Replacements in a minibinder against an antitoxin Xre-like helix-turn-helix protein

The target is an antitoxin Xre-like helix-turn-helix domain-containing protein from Gammaproteobacteria.

Target sequence: MTARTREQPDPAMVLSKAVLNAARQLTLRQDELGRVLGVHRSAITRLKKNLDLQPDSKQGELALLLIRAARALFALTGGDEDWIRHFMRSPNHLTDV

Starting binder sequence: MSSEEAFISVLTRALALAFGLSEEEKKRLRKEFEEAVKNTGSYREAFEKAFKAAVKIREEKEKKQ

Co-folded model of the target and the binder:
Amino acid sequence: MTARTREQPDPAMVLSKAVLNAARQLTLRQDELGRVLGVHRSAITRLKKNLDLQPDSKQGELALLLIRAARALFALTGGDEDWIRHFMRSPNHLTDV
Amino acid sequence: MSSEEAFISVLTRALALAFGLSEEEKKRLRKEFEEAVKNTGSYREAFEKAFKAAVKIREEKEKKQ
């Protein structure tokens, strides 16, 4: 039975959900998110299952910055995910390296 | 390619798209982001500086018209 607590939610679960939502908003594939966080795409698969990204980790720090960028884009574009998706895919910068 | 380079590239692209920057303005923003990482040693401070630079570029482009 999932305990319903009025206390603070698990920070790792909150961060994990936020970074996955940010990646969706920025239309990042799993391999692109992996490159940003410095992990293989298989680690992203595990992240989706376990929701255990630690805020104090290097990956957690990078995730927080990605979340801030996504929120800035959301504020500026009014949350138009189709517009963001189009522009994020047109020049695939990561394939140039 | 390093995780640092990927991080800078992805976030520079996102900022340039969000602020409607030209290719030349995007290249300048990337250099400022890279310099900020080197000078501060902090991704957080560097991103904040890059974000503010993008805002300033957009404001100058609009010329308040």

All structures and binding effects described here are computed, not observed in experiments.

The first candidate changes the binder's S to Q at position 3 and R to Y at position 30, and is predicted to outperform the starting design by a wide margin. In the first helix, S3 hydrogen-bonds to the backbone of target R35, whereas the longer Q3 bonds to that of V36 and rests against G38. Position 30, in the second helix, has no steady contact either way. The pose shifts, bringing binder L11 onto target L65 and L66, so better burial may contribute. This candidate becomes the incumbent.

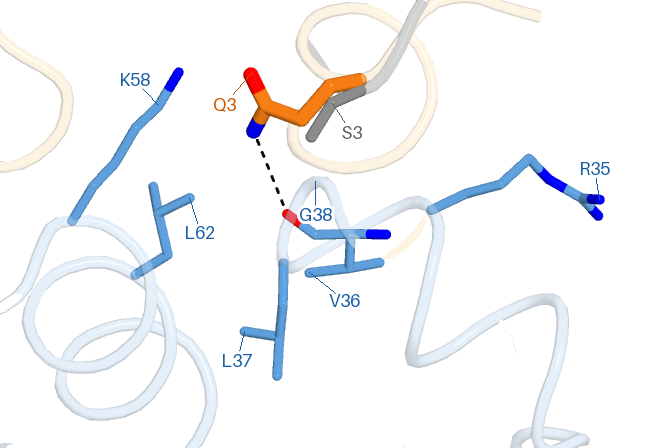
S to Q at position 3 near target R35, V36 and G38, with the old side chain gray, the new one orange and target residues blue. Dashes in these pictures mark polar contacts in a single prediction; the text follows the consensus of the predictions, so the two can differ.

With A to V at position 18 and F to Y at position 51, the predicted verdict is strongly detrimental. V18 keeps alanine's contact with target L73 and adds F74, while position 51 moves from target A72 to L73. In the shifted pose, binder L11 leaves target L65 and binder F47 leaves target R68, which may outweigh the contacts gained.

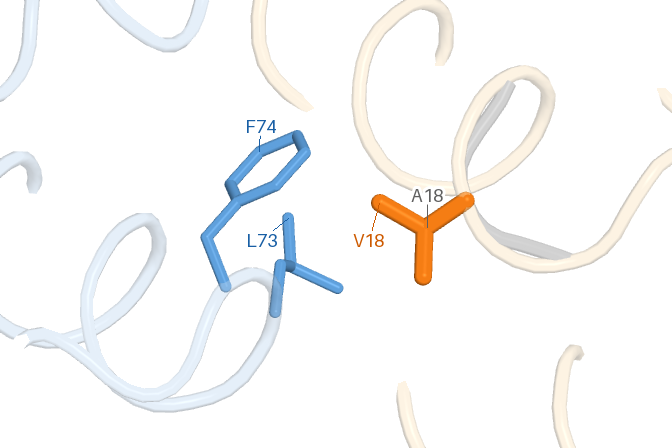
A to V at position 18, with target L73 and F74.

Carrying R to K at position 13 and L to Y at position 17, the modelled complex appears more stable than the incumbent. R13 only grazes the target, but K13 hydrogen-bonds to the backbone of target M88 and S90 and lies against M88 and N92. L17 merely brushes target L73, whereas Y17 packs against L73, T77, W83, I84 and F87. An amine suits exposed backbone carbonyls and a ring suits this largely hydrophobic patch, so either could drive the gain. Both are carried forward.

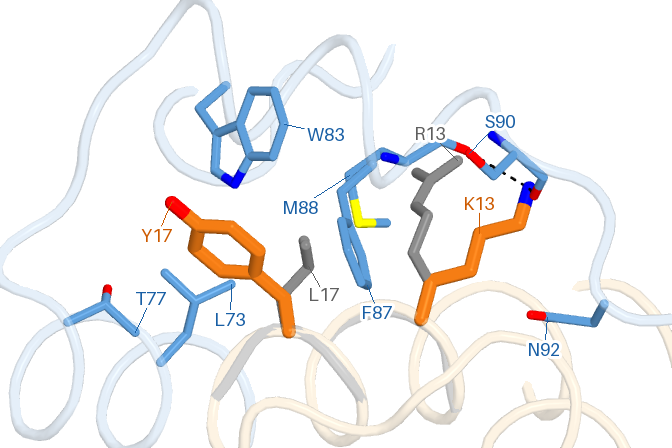
R to K at position 13 and L to Y at position 17, with target L73, W83, F87, M88 and S90.

A candidate with Q to E at position 3, S to A at position 9 and K to D at position 26 is predicted to fall far short of the incumbent. It has no reliable pose, so only the old contacts offer clues. Glutamate lacks the amide that probably bonds Q3 to the backbone of target V36, alanine lacks the hydroxyl that S9 offers target N92, and aspartate reverses a charge near the target's S90–N92 loop.

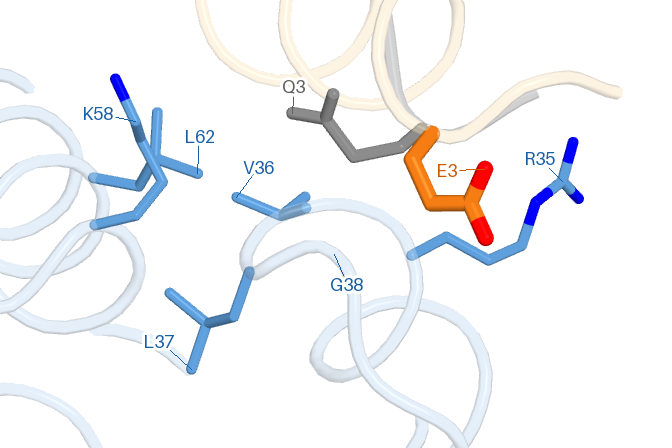
Q to E at position 3, with target R35, V36 and G38.

For F to L at position 7, L to N at position 21 and K to N at position 26, the computed effect is very unfavorable. F7 sits against target L62 and L65, but L7 meets W83 and F87 in a different pose. Neither N21 nor N26 holds a target contact. Losing the ring may remove an anchor for the first helix.

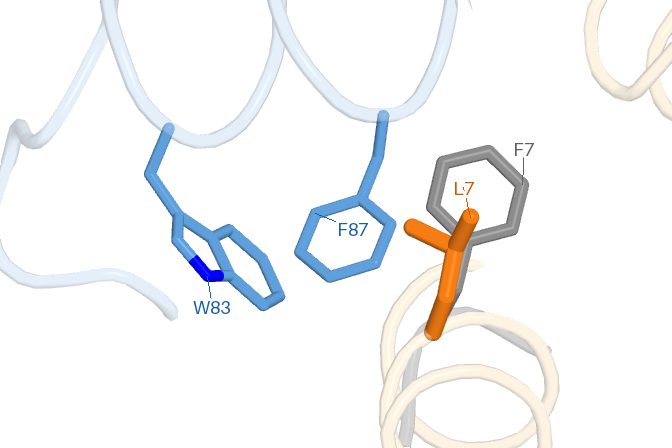
F to L at position 7, with target W83 and F87.

With K to I at position 13 and F to I at position 47, the complex is expected to be less stable than the incumbent. The binder docks differently: I13, whose side chain cannot hydrogen-bond, leaves the target's M88–N92 stretch for L76. In the third helix, position 47 trades target L65, R68 and A69 for M88. Either loss could be responsible.

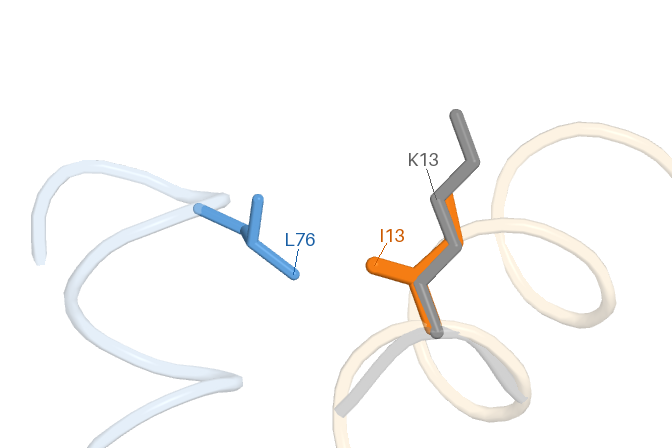
K to I at position 13, with target L76.

Changing Q to W at position 3 and F to M at position 19 gives a binder predicted to underperform the incumbent. W3 abandons the backbone bond to target V36 and settles on W83 and F87, while position 19 moves from target L76 to L65. The new hydrophobic contacts belong to another pose and apparently do not repay those lost.

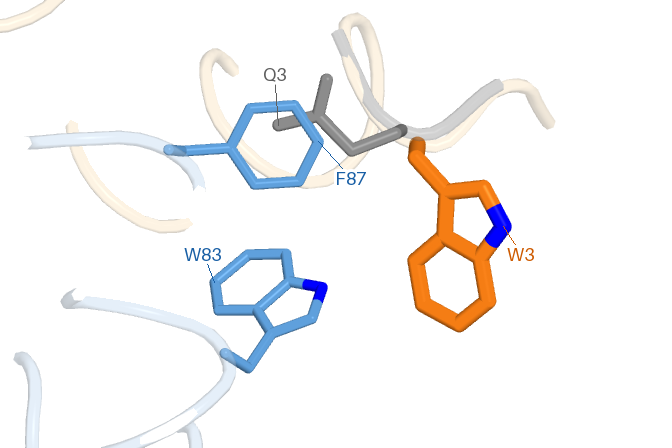
Q to W at position 3, with target W83 and F87.

The candidate with L to W at position 11, L to F at position 21 and Y to F at position 43 makes essentially no predicted difference. Its pose does change: position 11 goes from target L65 and L66 to L26, A69, L73 and M88, and position 43 from target L62 to F87, M88 and N92. The loop residue at 21 still has no steady partner. One hydrophobic fit seems to substitute for another, and the incumbent stays.

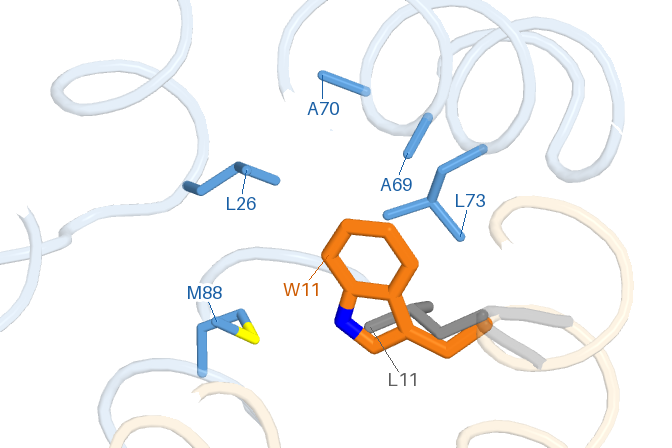
L to W at position 11, with target L26, A69, L73 and M88.

Carrying A to E at position 18 and F to V at position 47, the modelled complex appears far less stable than the incumbent. In a different pose, E18 lies against target R68, A69 and A72 instead of L73, and V47 touches M88 instead of L65, R68 and A69. A charge on the binder's hydrophobic face and a missing ring are both plausible costs.

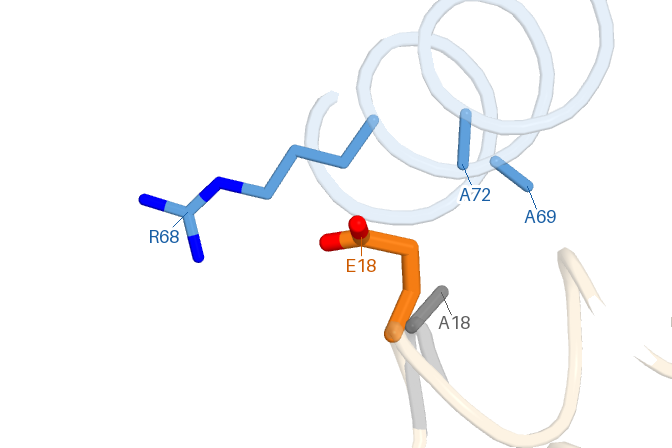
A to E at position 18, with target R68, A69 and A72.

With M to P at position 1, L to S at position 11 and A to Q at position 18, the binder is predicted to do much worse than the incumbent. P1 gains packing on target R35, but small, polar S11 loses target L65 and L66, and Q18 moves from target L73 to A72. Binder F19 and F51 also lose contacts. Reduced hydrophobic burial is a likely cause, despite a salt bridge between binder E48 and target R68.

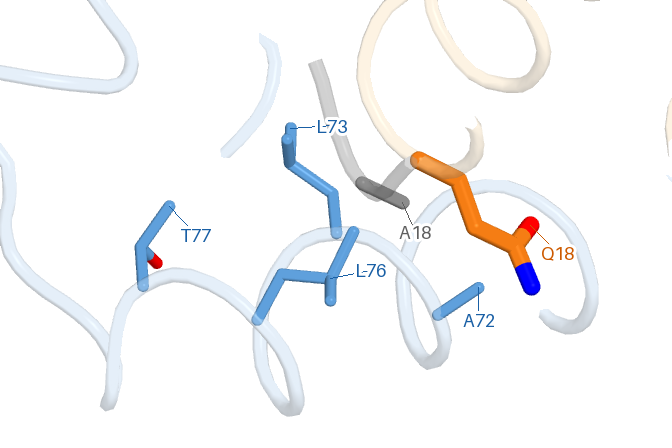
A to Q at position 18, with target A72, L73 and L76.

The computed verdict on K to M at position 13, K to Y at position 26 and F to V at position 47 is severely detrimental. Methionine has lysine's reach but no amine, and the backbone bonds to target M88 and S90 disappear. Y26 finds no lasting partner, and V47 keeps only target L65. The pose shifts, and binder L11 slips off that same leucine.

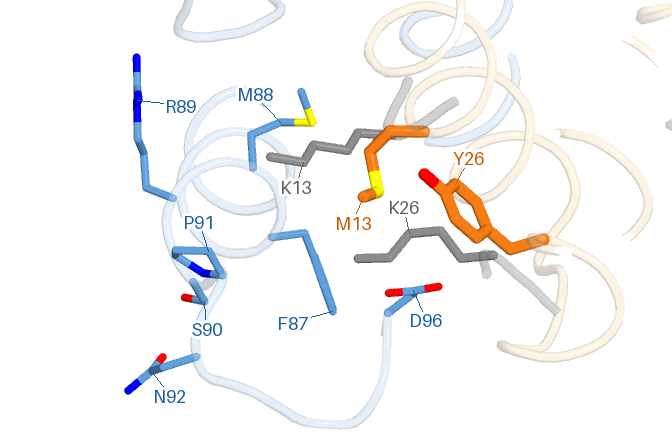
K to M at position 13 and K to Y at position 26, with target M88, S90 and N92.

With K to E at position 26 and F to V at position 47, predicted stability drops far below the incumbent's. E26 loses lysine's faint contact with the target loop, V47 again gives up target R68 and A69, and binder L11 slides from target L65 to A69. The recurring pattern suggests that F47 helps hold the pose, although it is never replaced alone.

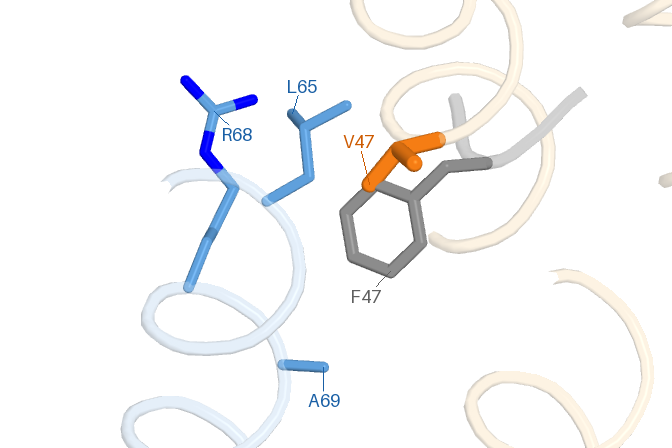
F to V at position 47, with target L65, R68 and A69.

A candidate with L to I at position 11, A to I at position 14 and A to I at position 18 is predicted to outperform the incumbent. I11 keeps target L66 but releases L65. Where A14 hardly reaches the target, I14 packs against L26, A69 and L73, and position 18 moves from target L73 to A72 and L76. The added bulk plausibly fills space along the hydrophobic surface. Binder V10 and F19 lose contacts, but binder F7 gains target V36 and binder K13 bonds to the backbone of target F87. All three replacements enter the incumbent.

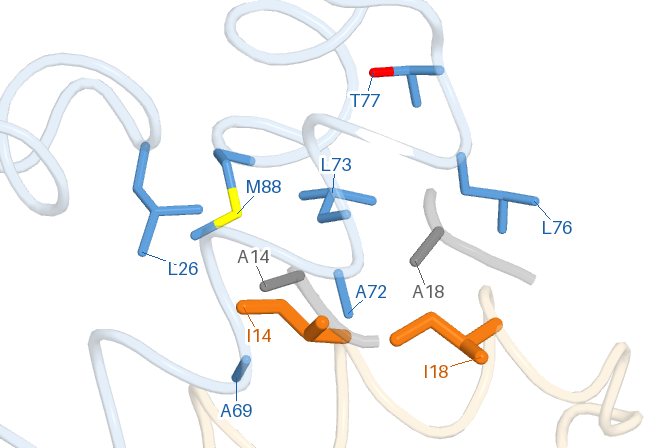
A to I at positions 14 and 18, with target L26, A69, A72, L73 and L76.

For K to M at position 26, K to R at position 31 and R to E at position 44, the predicted effect is detrimental. The incumbent's K26 hydrogen-bonds to target N92 and packs against L94, and M26 does neither. E44 loses the backbone hydrogen bond between R44 and target E61, and may be repelled by that glutamate. Position 31 has no steady contact either way. Binder S9 and K13 also lose bonds, suggesting a looser hold on the target loop.

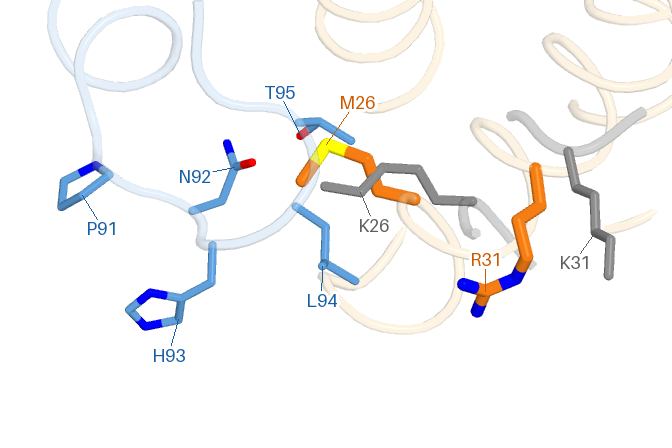
K to M at position 26 and K to R at position 31, with target N92, H93 and L94.

Carrying F to N at position 7 and E to A at position 23, the complex is computed to be much less stable than the incumbent, and no dependable pose emerges. E23 only skims target H93, whereas F7 nestles among target V36, L62 and L65. A small polar side chain at that hydrophobic site is the likelier problem.

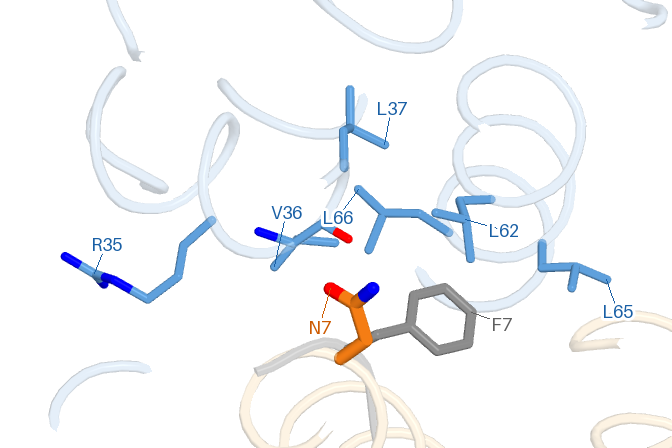
F to N at position 7, with target V36, L62 and L65.

With K to M at position 13 and K to Y at position 26, the binder is predicted to underperform the incumbent. M13 exchanges hydrogen bonds to target F87, M88 and S90 for packing against H93 and L94, while Y26 loses the bond to target N92 and only brushes H93. Binder S9 and K27 lose loop contacts too. Nonpolar packing seems a poor substitute for this polar network.

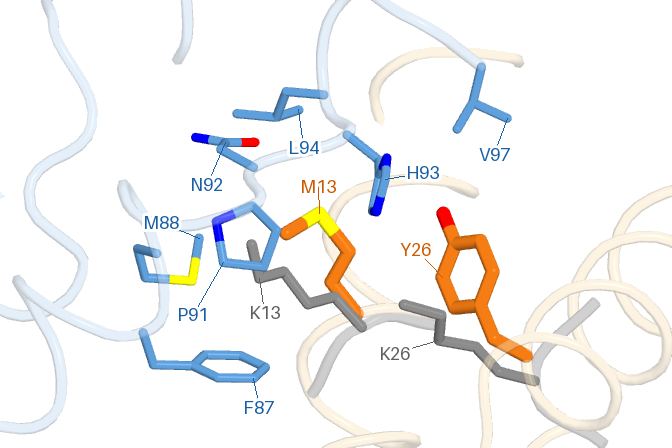
K to M at position 13 and K to Y at position 26, with target F87, M88, N92, H93 and L94.

The best design carries Q3, I11, K13, I14, Y17, I18 and Y30. It is predicted to bind far better than the starting design, with a confidently modelled interface.

Final binder sequence: MSQEEAFISVITKILAYIFGLSEEEKKRLYKEFEEAVKNTGSYREAFEKAFKAAVKIREEKEKKQ

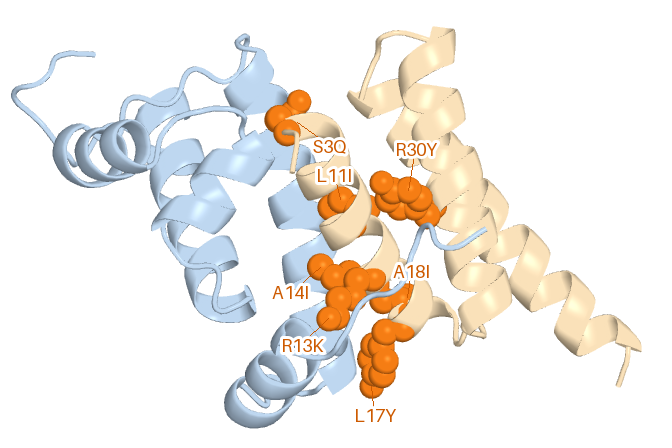
The whole final complex, with the target pale blue, the binder pale orange and side chains that differ from the start as orange spheres.

Because every candidate combines replacements, preferences at single positions remain inferences. The predictions favor a first helix with a continuous hydrophobic face: F7 against target V36, L62 and L65, isoleucines at 11, 14 and 18 against target L26, L66, A69, A72, L73 and L76, and Y17 reaching target W83 and F87. From the third helix, aromatic Y43 and F47 cover target L62 and L65.

Around that core, the predictions favor hydrogen-bonding side chains. Binder Q3 meets the backbone of target V36, binder K13 the backbone of target F87, M88 and S90, and binder S9 and K26 engage target N92. Binder K27 forms a salt bridge with target D96, binder Y30 rests on target L94 and T95, and binder R44 sits by target E61.

The predictions disfavor candidates that shrink F7 or F47, put polar residues at 11 or 18, or remove the lysines at 13 and 26. Hydrophobic bulk alone is no guarantee, since the candidates with W3 or V18 also move the pose and fare worse in the models.